# Side-chain substitutions in a minibinder against GH15501

The target was GH15501, from Diptera.

Target sequence: MDLHSLFKAVLILYIIRAESSYIVNGLDLQGPIFLHEPPHRVEFSNNSGGLIECSGHGSPPPEVEWTPIPPQQDMVFQLSNGSMMFYPFTAEKYRHEVHATVYRCKLRNLVGTVLSREVHVRGGK

Starting binder sequence: SADELIRVVATGLYLASRRRIIRLAERKFREYMQLLREAGEPGDHLRRQQALVRRMTRRQMRRVNRLLDAQGAKIQAVLDA

Here is the predicted structure of the unmutated complex.
């Protein structure tokens, strides 16, 4: 086998090994899916507060975003798992733009983005 | 000849590697579907999520096939040099 043929063989083996490894590593990336997609309607009383679950699976693990962002952070908190929690509140603290509005949960990673159904929230008075 | 032997072996290695990668990709997508079934809610909600996963899977398989085709083209270019 001459040097030209040997070089071709070595180069081809390198291409196969290196690029196949790259393609296989890319197979470990998966776009988001919902594990807990929020329901279309969520109701809760003012004295109990509420929880809207939103979580998903993906590789890398997806980030969870809610839209619109709640305008008052002392009334609504996003948990580390991505769920949105409404604190209990007195009737005077009720705000329709927080407790009676439509939200969506979004899962995002580098592979893709998925949006939940609209979540029609109705908190008590 | 050496060149003919290299062409036969390289083609065989590429086709075997391609087949193995496609089977691996299909297995990973089946696993992802099973994960969805185990975690998802029943009914129309599950069907909507399955449709999203199938669309995403089709996009990913097109990408894998493009990368494998490009790899084959590079190998052919080396063989023809």
């Amino acid at each position: 086998m001459d040097l030209h043929s040997l070089f071709k063989a070595v180069l081809i083996l390198y291409i196969i090994r290196a690029e196949s490894s790259y393609i296989v590593n890319g197979l470990d990336l998966q776009g988001p899916i919902f594990l807990h997609e929020p329901p279309h309607r969520v109701e809760f009383s003012n004295n109990s507060g509420g929880l809207i679950e939103c979580s998903g699976h993906g590789s890398p693990p997806p980030e969870v975003e809610w839209t619109p962002i709640p305008p008052q952070q002392d009334m609504v908190f996003q948990l580390s798992n991505g769920s949105m929690m409404f604190y209990p509140f007195t009737a005077e603290k009720y705000r329709h733009e927080v407790h009676a509005t439509v939200y969506r949960c979004k899962l995002r990673n580098l592979v893709g983005t998925v949006l939940s159904r609209e979540v029609h929230v109705r908190g008590g008075k | 000849s050496a060149d003919e032997l290299i062409r036969v072996v390289a083609t065989g290695l590429y086709l075997a590697s391609r087949r193995r990668i496609i089977r691996l990709a299909e297995r990973k997508f089946r696993e992802y579907m099973q994960l969805l079934r185990e975690a998802g809610e029943p009914g129309d909600h599950l069907r909507r999520q399955q449709a999203l996963v199938r669309r995403m899977t089709r996009r990913q398989m097109r990408r894998v096939n493009r990368l494998l085709d490009a790899q084959g083209a590079k190998i052919q270019a080396v063989l023809d040099a």

None of these binders was made or assayed, so all structures and binding effects are computed predictions.

## The helix ends and the central contact

The first design combined D3N, I6V and A39V, which together were predicted to stabilize the complex. Binder Asn3 gave up the aspartate's hydrogen bond to target Ser5, while Val6 rested against target Ala9 instead of Ser5. Val39 still met target Leu35. Elsewhere, binder Tyr32 gained a hydrogen bond to the backbone of target His57, and binder Glu41 a salt bridge to target Arg117. No substitution could be credited alone, and all three entered the parent sequence, the best design so far.

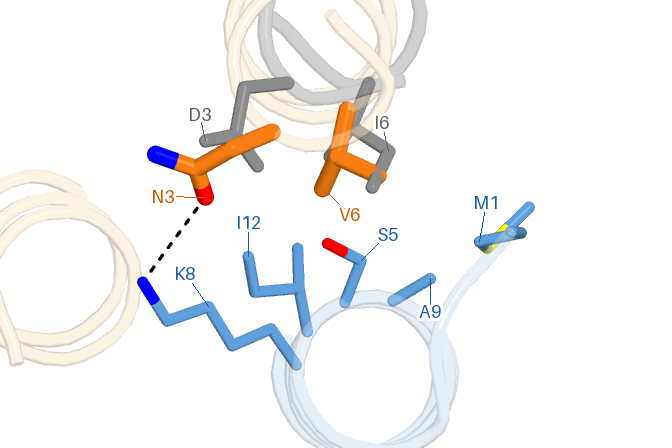
I6V and D3N near target Ser5, Lys8 and Ala9, with old side chains in gray, new ones in orange and target residues in blue. Here and below, any dashes link polar atoms that lie close in one sampled model; the text goes by what most predictions agree on, which may be fewer bonds.

With A10H, Q60Y and V78F, predicted binding was far weaker. In the parent, Ala10 had touched target Ile12, Gln60 had bonded to the backbone of target Gly26, and Val78 had nestled against target Lys8, Leu11 and Ile12. The added rings may have crowded these sites, but the model could not place this binder reliably, and the design was discarded.

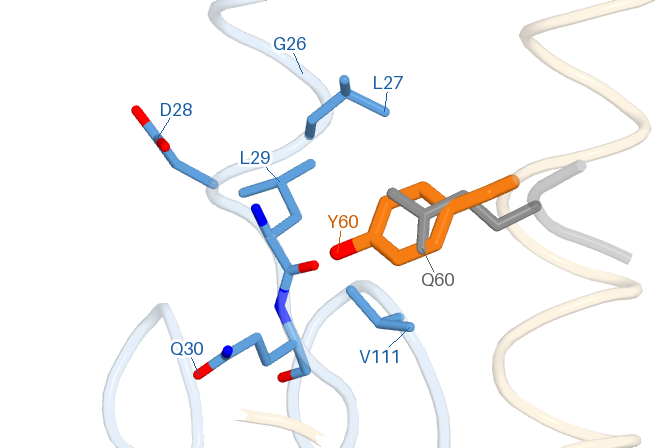
Q60Y, laid onto the earlier design's pose, near target Gly26, Leu27 and Leu29.

The single substitution Y32R made the binder more likely to bind, by the model. Like the tyrosine, Arg32 lay against target Gln30 and Ile33 and hydrogen-bonded to the backbones of target Gly31 and His57, but it also bonded to the His57 side chain. Binder Leu52 and Val53 now reached target Ile33. A flexible chain tipped with several hydrogen-bond donors probably suited this site better than a rigid ring. Arg32 joined the parent sequence.

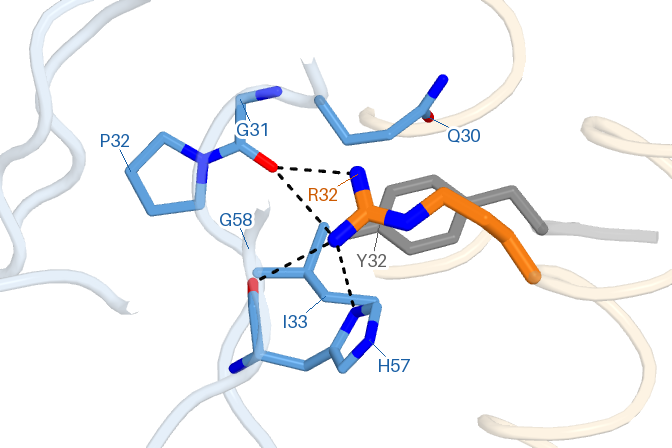
Y32R among target Gln30, Gly31, Ile33 and His57.

Combining K28I, R32N and V64P was predicted to destabilize the complex greatly. Ile28 still touched target Leu27 but lost the lysine's salt bridge to target Asp28. The short Asn32 bonded only to target Gln30, and Pro64 met target Leu27 instead of Ile23. Proline, lacking a backbone NH, may also have distorted the second helix. None was kept.

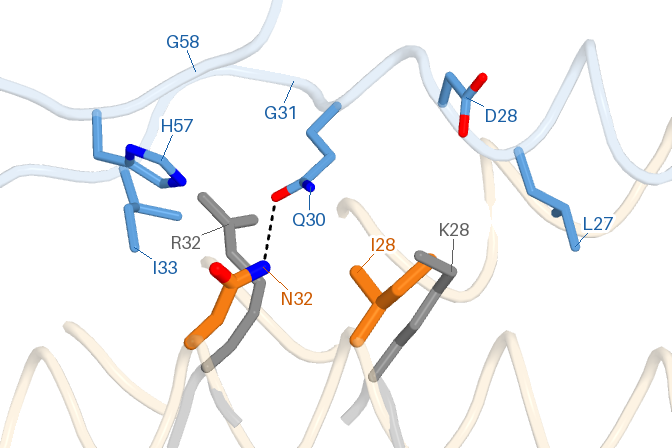
R32N and K28I near target Leu27, Asp28, Gln30 and His57.

The calculation also strongly disfavored R20N with R32W and I75T, so the parent stood. Binder Arg20 had only grazed target Val24, whereas Arg32 had held the polar network around target Gly31 and His57, and Ile75 had covered target Ile12 and Ile16. Tryptophan offers fewer hydrogen-bond donors and threonine less nonpolar surface, although without a dependable model of this complex either explanation remained conjecture.

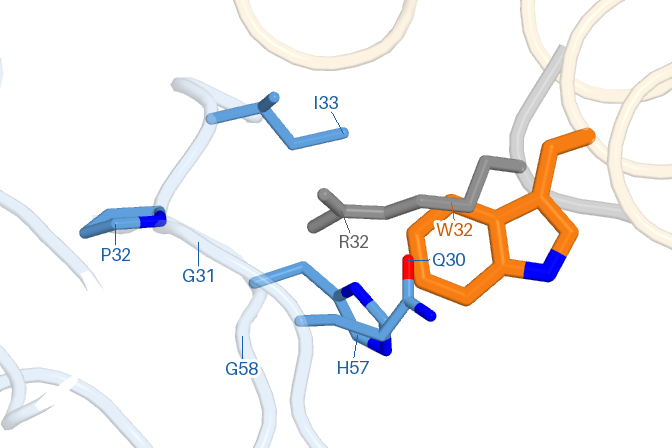
R32W, laid onto the earlier design's pose, beside target Gly31, Ile33 and His57.

## The target's helix, strand and connecting loop

A design carrying H45W, M56S and V64K was much less likely to bind, by the model, and was dropped. Trp45 spread over target Phe34, Leu35 and Glu37, where the histidine had made little contact. However, Ser56 lost the methionine's hold on target Gly31 and Ile33, and Lys64 shifted from target Ile23 to Leu27. Binder Leu24, Gln49 and Leu52 also lost packing, which suggested that these losses outweighed the local gain.

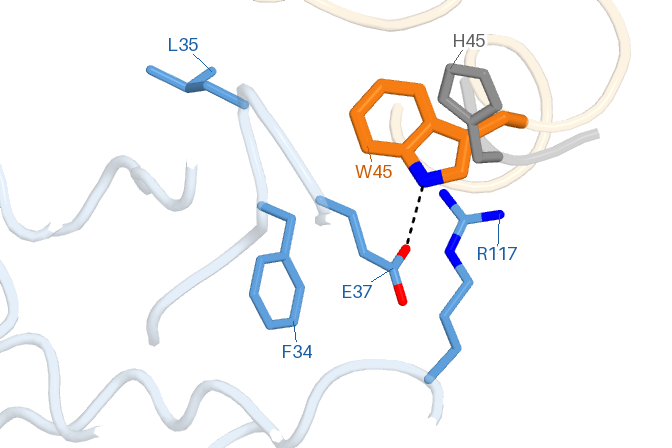
H45W near target Phe34, Leu35 and Glu37.

I21V alone was predicted to be harmless but brought no gain, so Ile21 stayed. The isoleucine had leaned on target Ser20, while the shorter valine merely brushed target Ile23, Val24 and Leu27. That packing apparently contributed little.

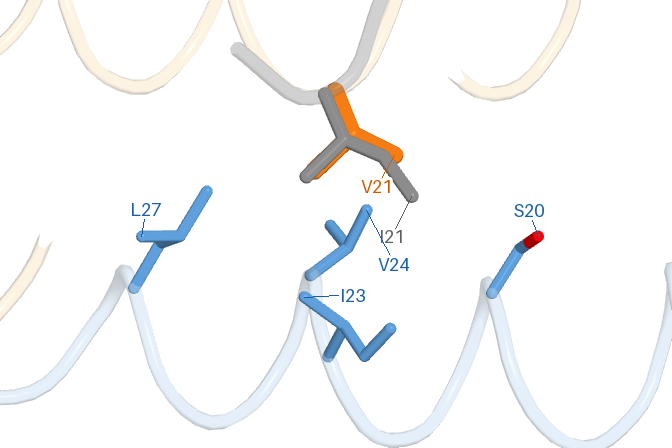
I21V near target Ser20, Ile23, Val24 and Leu27.

Predicted binding was weaker with A2S, R32E and L79F, which were not retained. Ser2 and Phe79 preserved their predecessors' contacts, with target Met1 and with target Lys8 and Ile12 respectively. Glu32 still bonded to the side chain of target His57 but no longer to the Gly31 and His57 backbones. A carboxylate cannot donate hydrogen bonds to backbone carbonyls, making R32E the likeliest cause, though it was not tested alone.

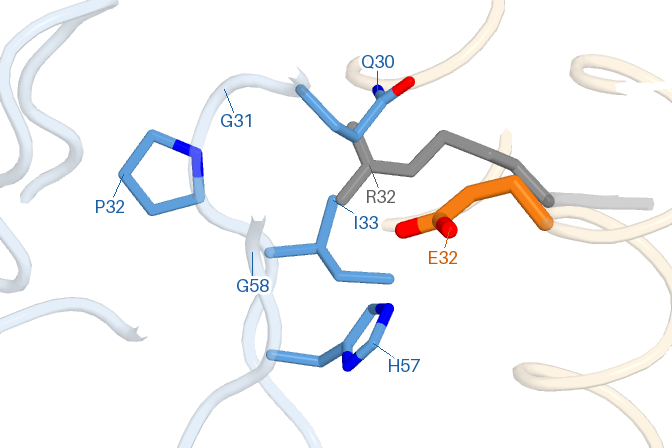
R32E beside target Gln30, Gly31, Ile33 and His57.

V39A, E41Q and M56R were together favored by the calculation. Restored Ala39 sat against target Leu35, which the valine had by then only skimmed. Gln41 met target His36, whereas the glutamate had no stable partner in the parent. Arg56 traded the methionine's contact with target Ile33 for hydrogen bonds to the backbones of target Gly31 and Pro32, plausibly a second instance of arginine suiting this loop. The individual contributions were unresolved, and all three passed into the parent sequence.

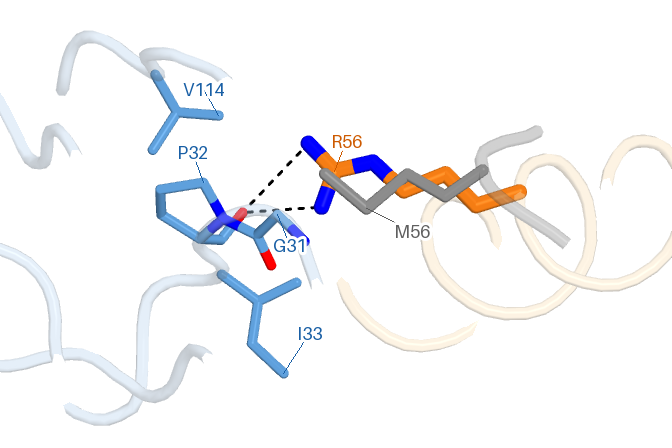
M56R near target Gly31, Pro32 and Ile33.

The set V6A, L24V and L36D was predicted to be harmful and was rejected. Ala6 no longer reached target Ser5 or Ala9, Val24 drew back from target Val24 and Leu27, and Asp36 scarcely met target Ile33. Binder Arg32 also lost its bonds to target His57. Trimming the leucines, and placing a charge beside Ile33, probably loosened the first helix.

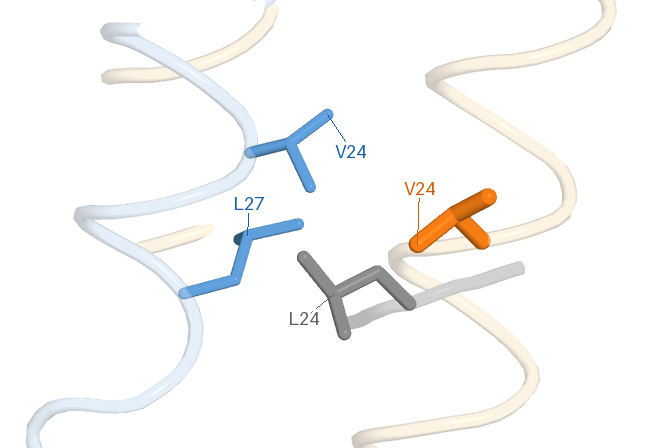
Binder L24V opposite target Val24 and Leu27.

H45G left predicted binding about the same, and the parent was retained. The histidine had rested on target Phe34 and Glu37 and hydrogen-bonded to both, while glycine made no lasting contact. Binder Gln41 gained bonds to the backbones of target Phe34 and Leu35, which may have compensated.

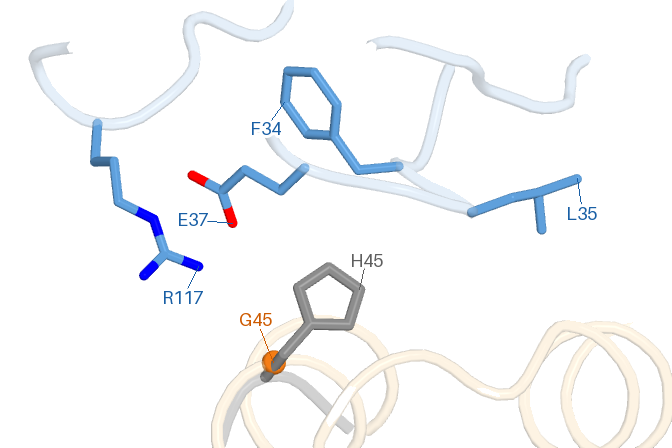
H45G near target Phe34, Leu35 and Glu37.

## The binder's termini and the target's N-terminal helix

The calculation was indifferent to V6N, L79V and A81Q, which were not adopted. Asn6 only glanced off target Ser5 and Ala9, where the valine had fitted closely. Val79 lost the leucine's contact with target Ile12 but kept its backbone hydrogen bond to target Lys8. Gln81, like the alanine, hardly engaged the target. These terminal side chains seemed to contribute little.

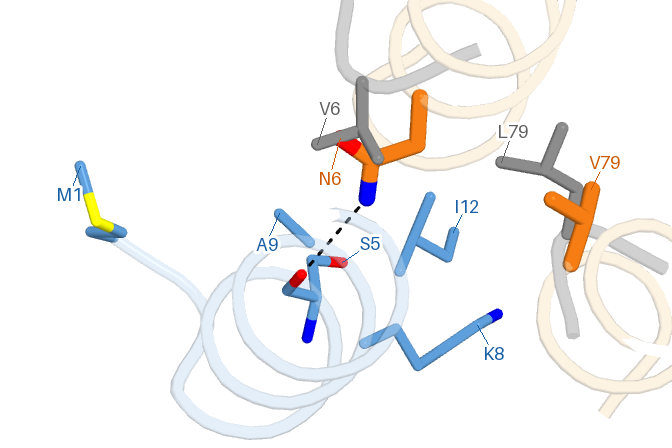
L79V and V6N near target Ser5, Lys8, Ala9 and Ile12.

N3F, V53P and L68I were predicted to destabilize the complex severely and were abandoned. Phe3 lay along target Lys8 instead of hydrogen-bonding to it, Pro53 still touched target Ile33, and Ile68 largely lost the leucine's contact with target Ile23. Binder Gln41 and His45 lost their contacts with target His36 and Glu37 respectively, consistent with proline disturbing the second helix, though its effect was not isolated.

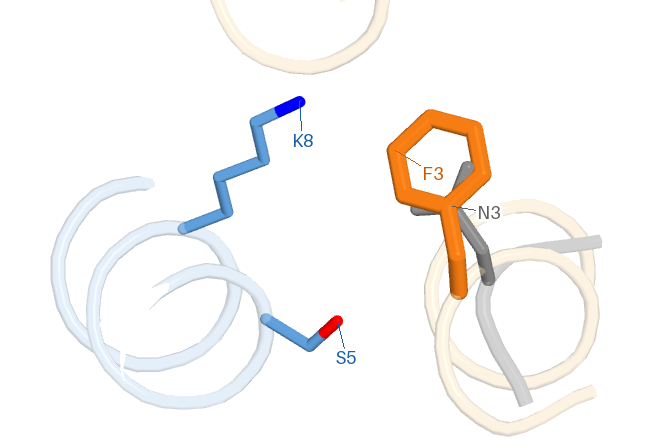
N3F near target Ser5 and Lys8.

On its own, N3E was predicted to be neutral, and Asn3 remained. The asparagine's hydrogen bond to target Lys8 gave way to fleeting contacts with target His4, Ser5 and Lys8. Despite the opposite charges, no salt bridge formed, and the lost bond appeared dispensable.

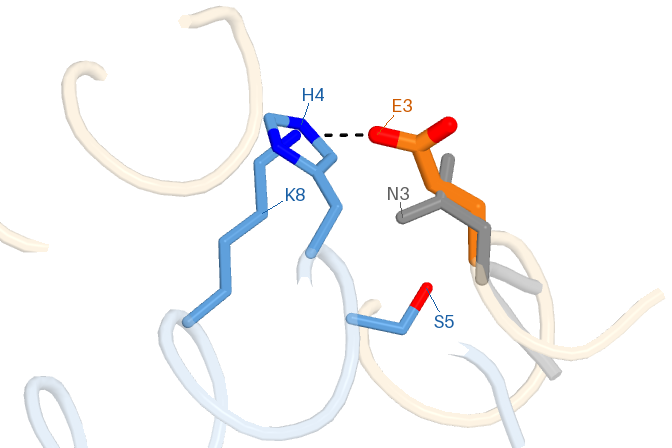
N3E near target His4, Ser5 and Lys8.

The design with N3W, Q41M and A81W was less likely to bind, by the model, and was set aside. Trp3 replaced the hydrogen bond to target Lys8 with packing, Met41 moved from target His36 to Leu35, and Trp81 reached target Phe7, which the alanine had not. Binder Val6 lost contact with target Ala9. These contacts did not clearly explain the decline.

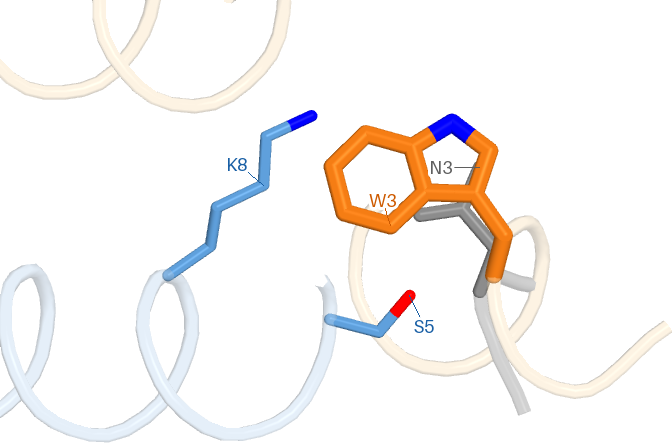
N3W beside target Ser5 and Lys8.

A2Q, A10E and L79N made no appreciable difference to predicted binding, leaving the parent in place. Gln2 loosened the alanine's contact with target Met1, and Asn79 kept the backbone bond to target Lys8 while losing Ile12. Glu10 touched target Ile12 as the alanine had, so position 10 could accommodate a larger, flexible side chain.

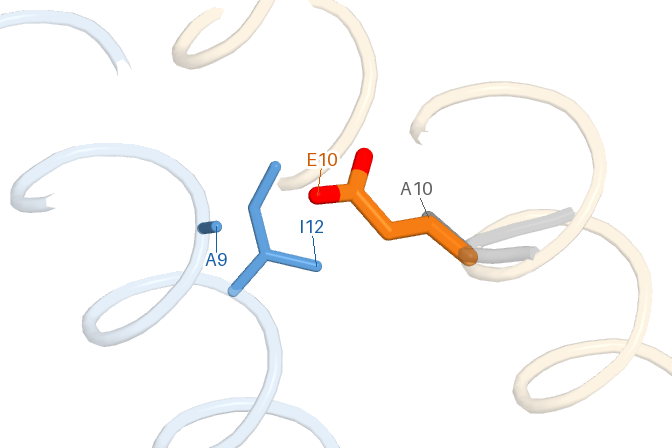
A10E near target Ala9 and Ile12.

S17D, V78I and L79I were likewise predicted to be harmless, without improving on the parent. Asp17 maintained the serine's hydrogen bond to target Ser20 and added contact with target Ile16. Ile78 and Ile79 reproduced the earlier contacts around target Lys8, Leu11 and Ile12, as expected of exchanges among aliphatic residues. They were not carried forward.

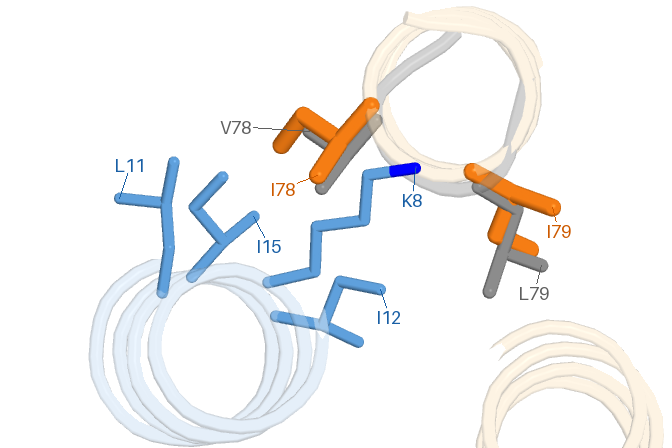
V78I and L79I against target Lys8, Leu11 and Ile12.

## What the target asks of a binder

The best design overall carried D3N, I6V, Y32R, E41Q and M56R. Its predicted binding was far stronger than that of the starting binder, and its interface was modelled with confidence.

Final binder sequence: SANELVRVVATGLYLASRRRIIRLAERKFRERMQLLREAGQPGDHLRRQQALVRRRTRRQMRRVNRLLDAQGAKIQAVLDA

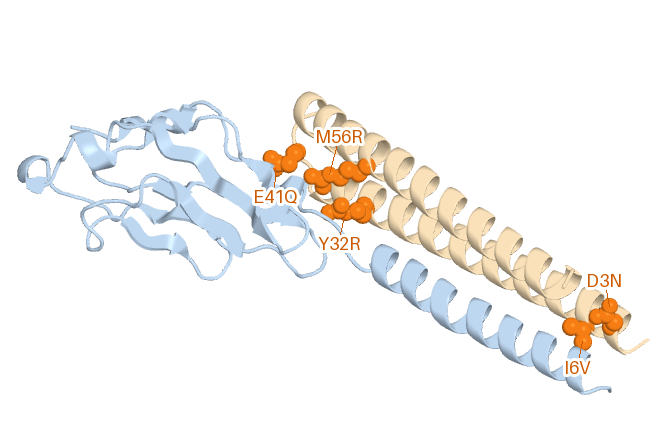
The final complex, with the target in pale blue, the binder in pale orange and side chains that differ from the start as orange spheres.

The predictions favored long hydrogen-bond donors facing the target backbone at Gly31, Pro32 and His57. Arginine at binder position 32 was the only gain isolated by a single substitution, and arginine at 56 belonged to another favored design.

Around this polar center, the favored designs kept aliphatic side chains: binder Leu24 against target Val24 and Leu27, Leu36 and Val53 against target Ile33, Val64, Leu67 and Leu68 around target Ile23, and Ile75 and Val78 over target Ile12. Binder Lys28 and Lys74 paired with target Asp28 and Glu19. Positions 3, 6, 10, 17, 21, 45, 79 and 81 each tolerated some change, as did isoleucine at 78.

The calculations disfavored designs that replaced Arg32, put proline in the second helix, shortened or added charge to the central nonpolar contacts, or introduced large aromatic rings near the termini. Because those substitutions came in combinations, they marked risks rather than individually established penalties.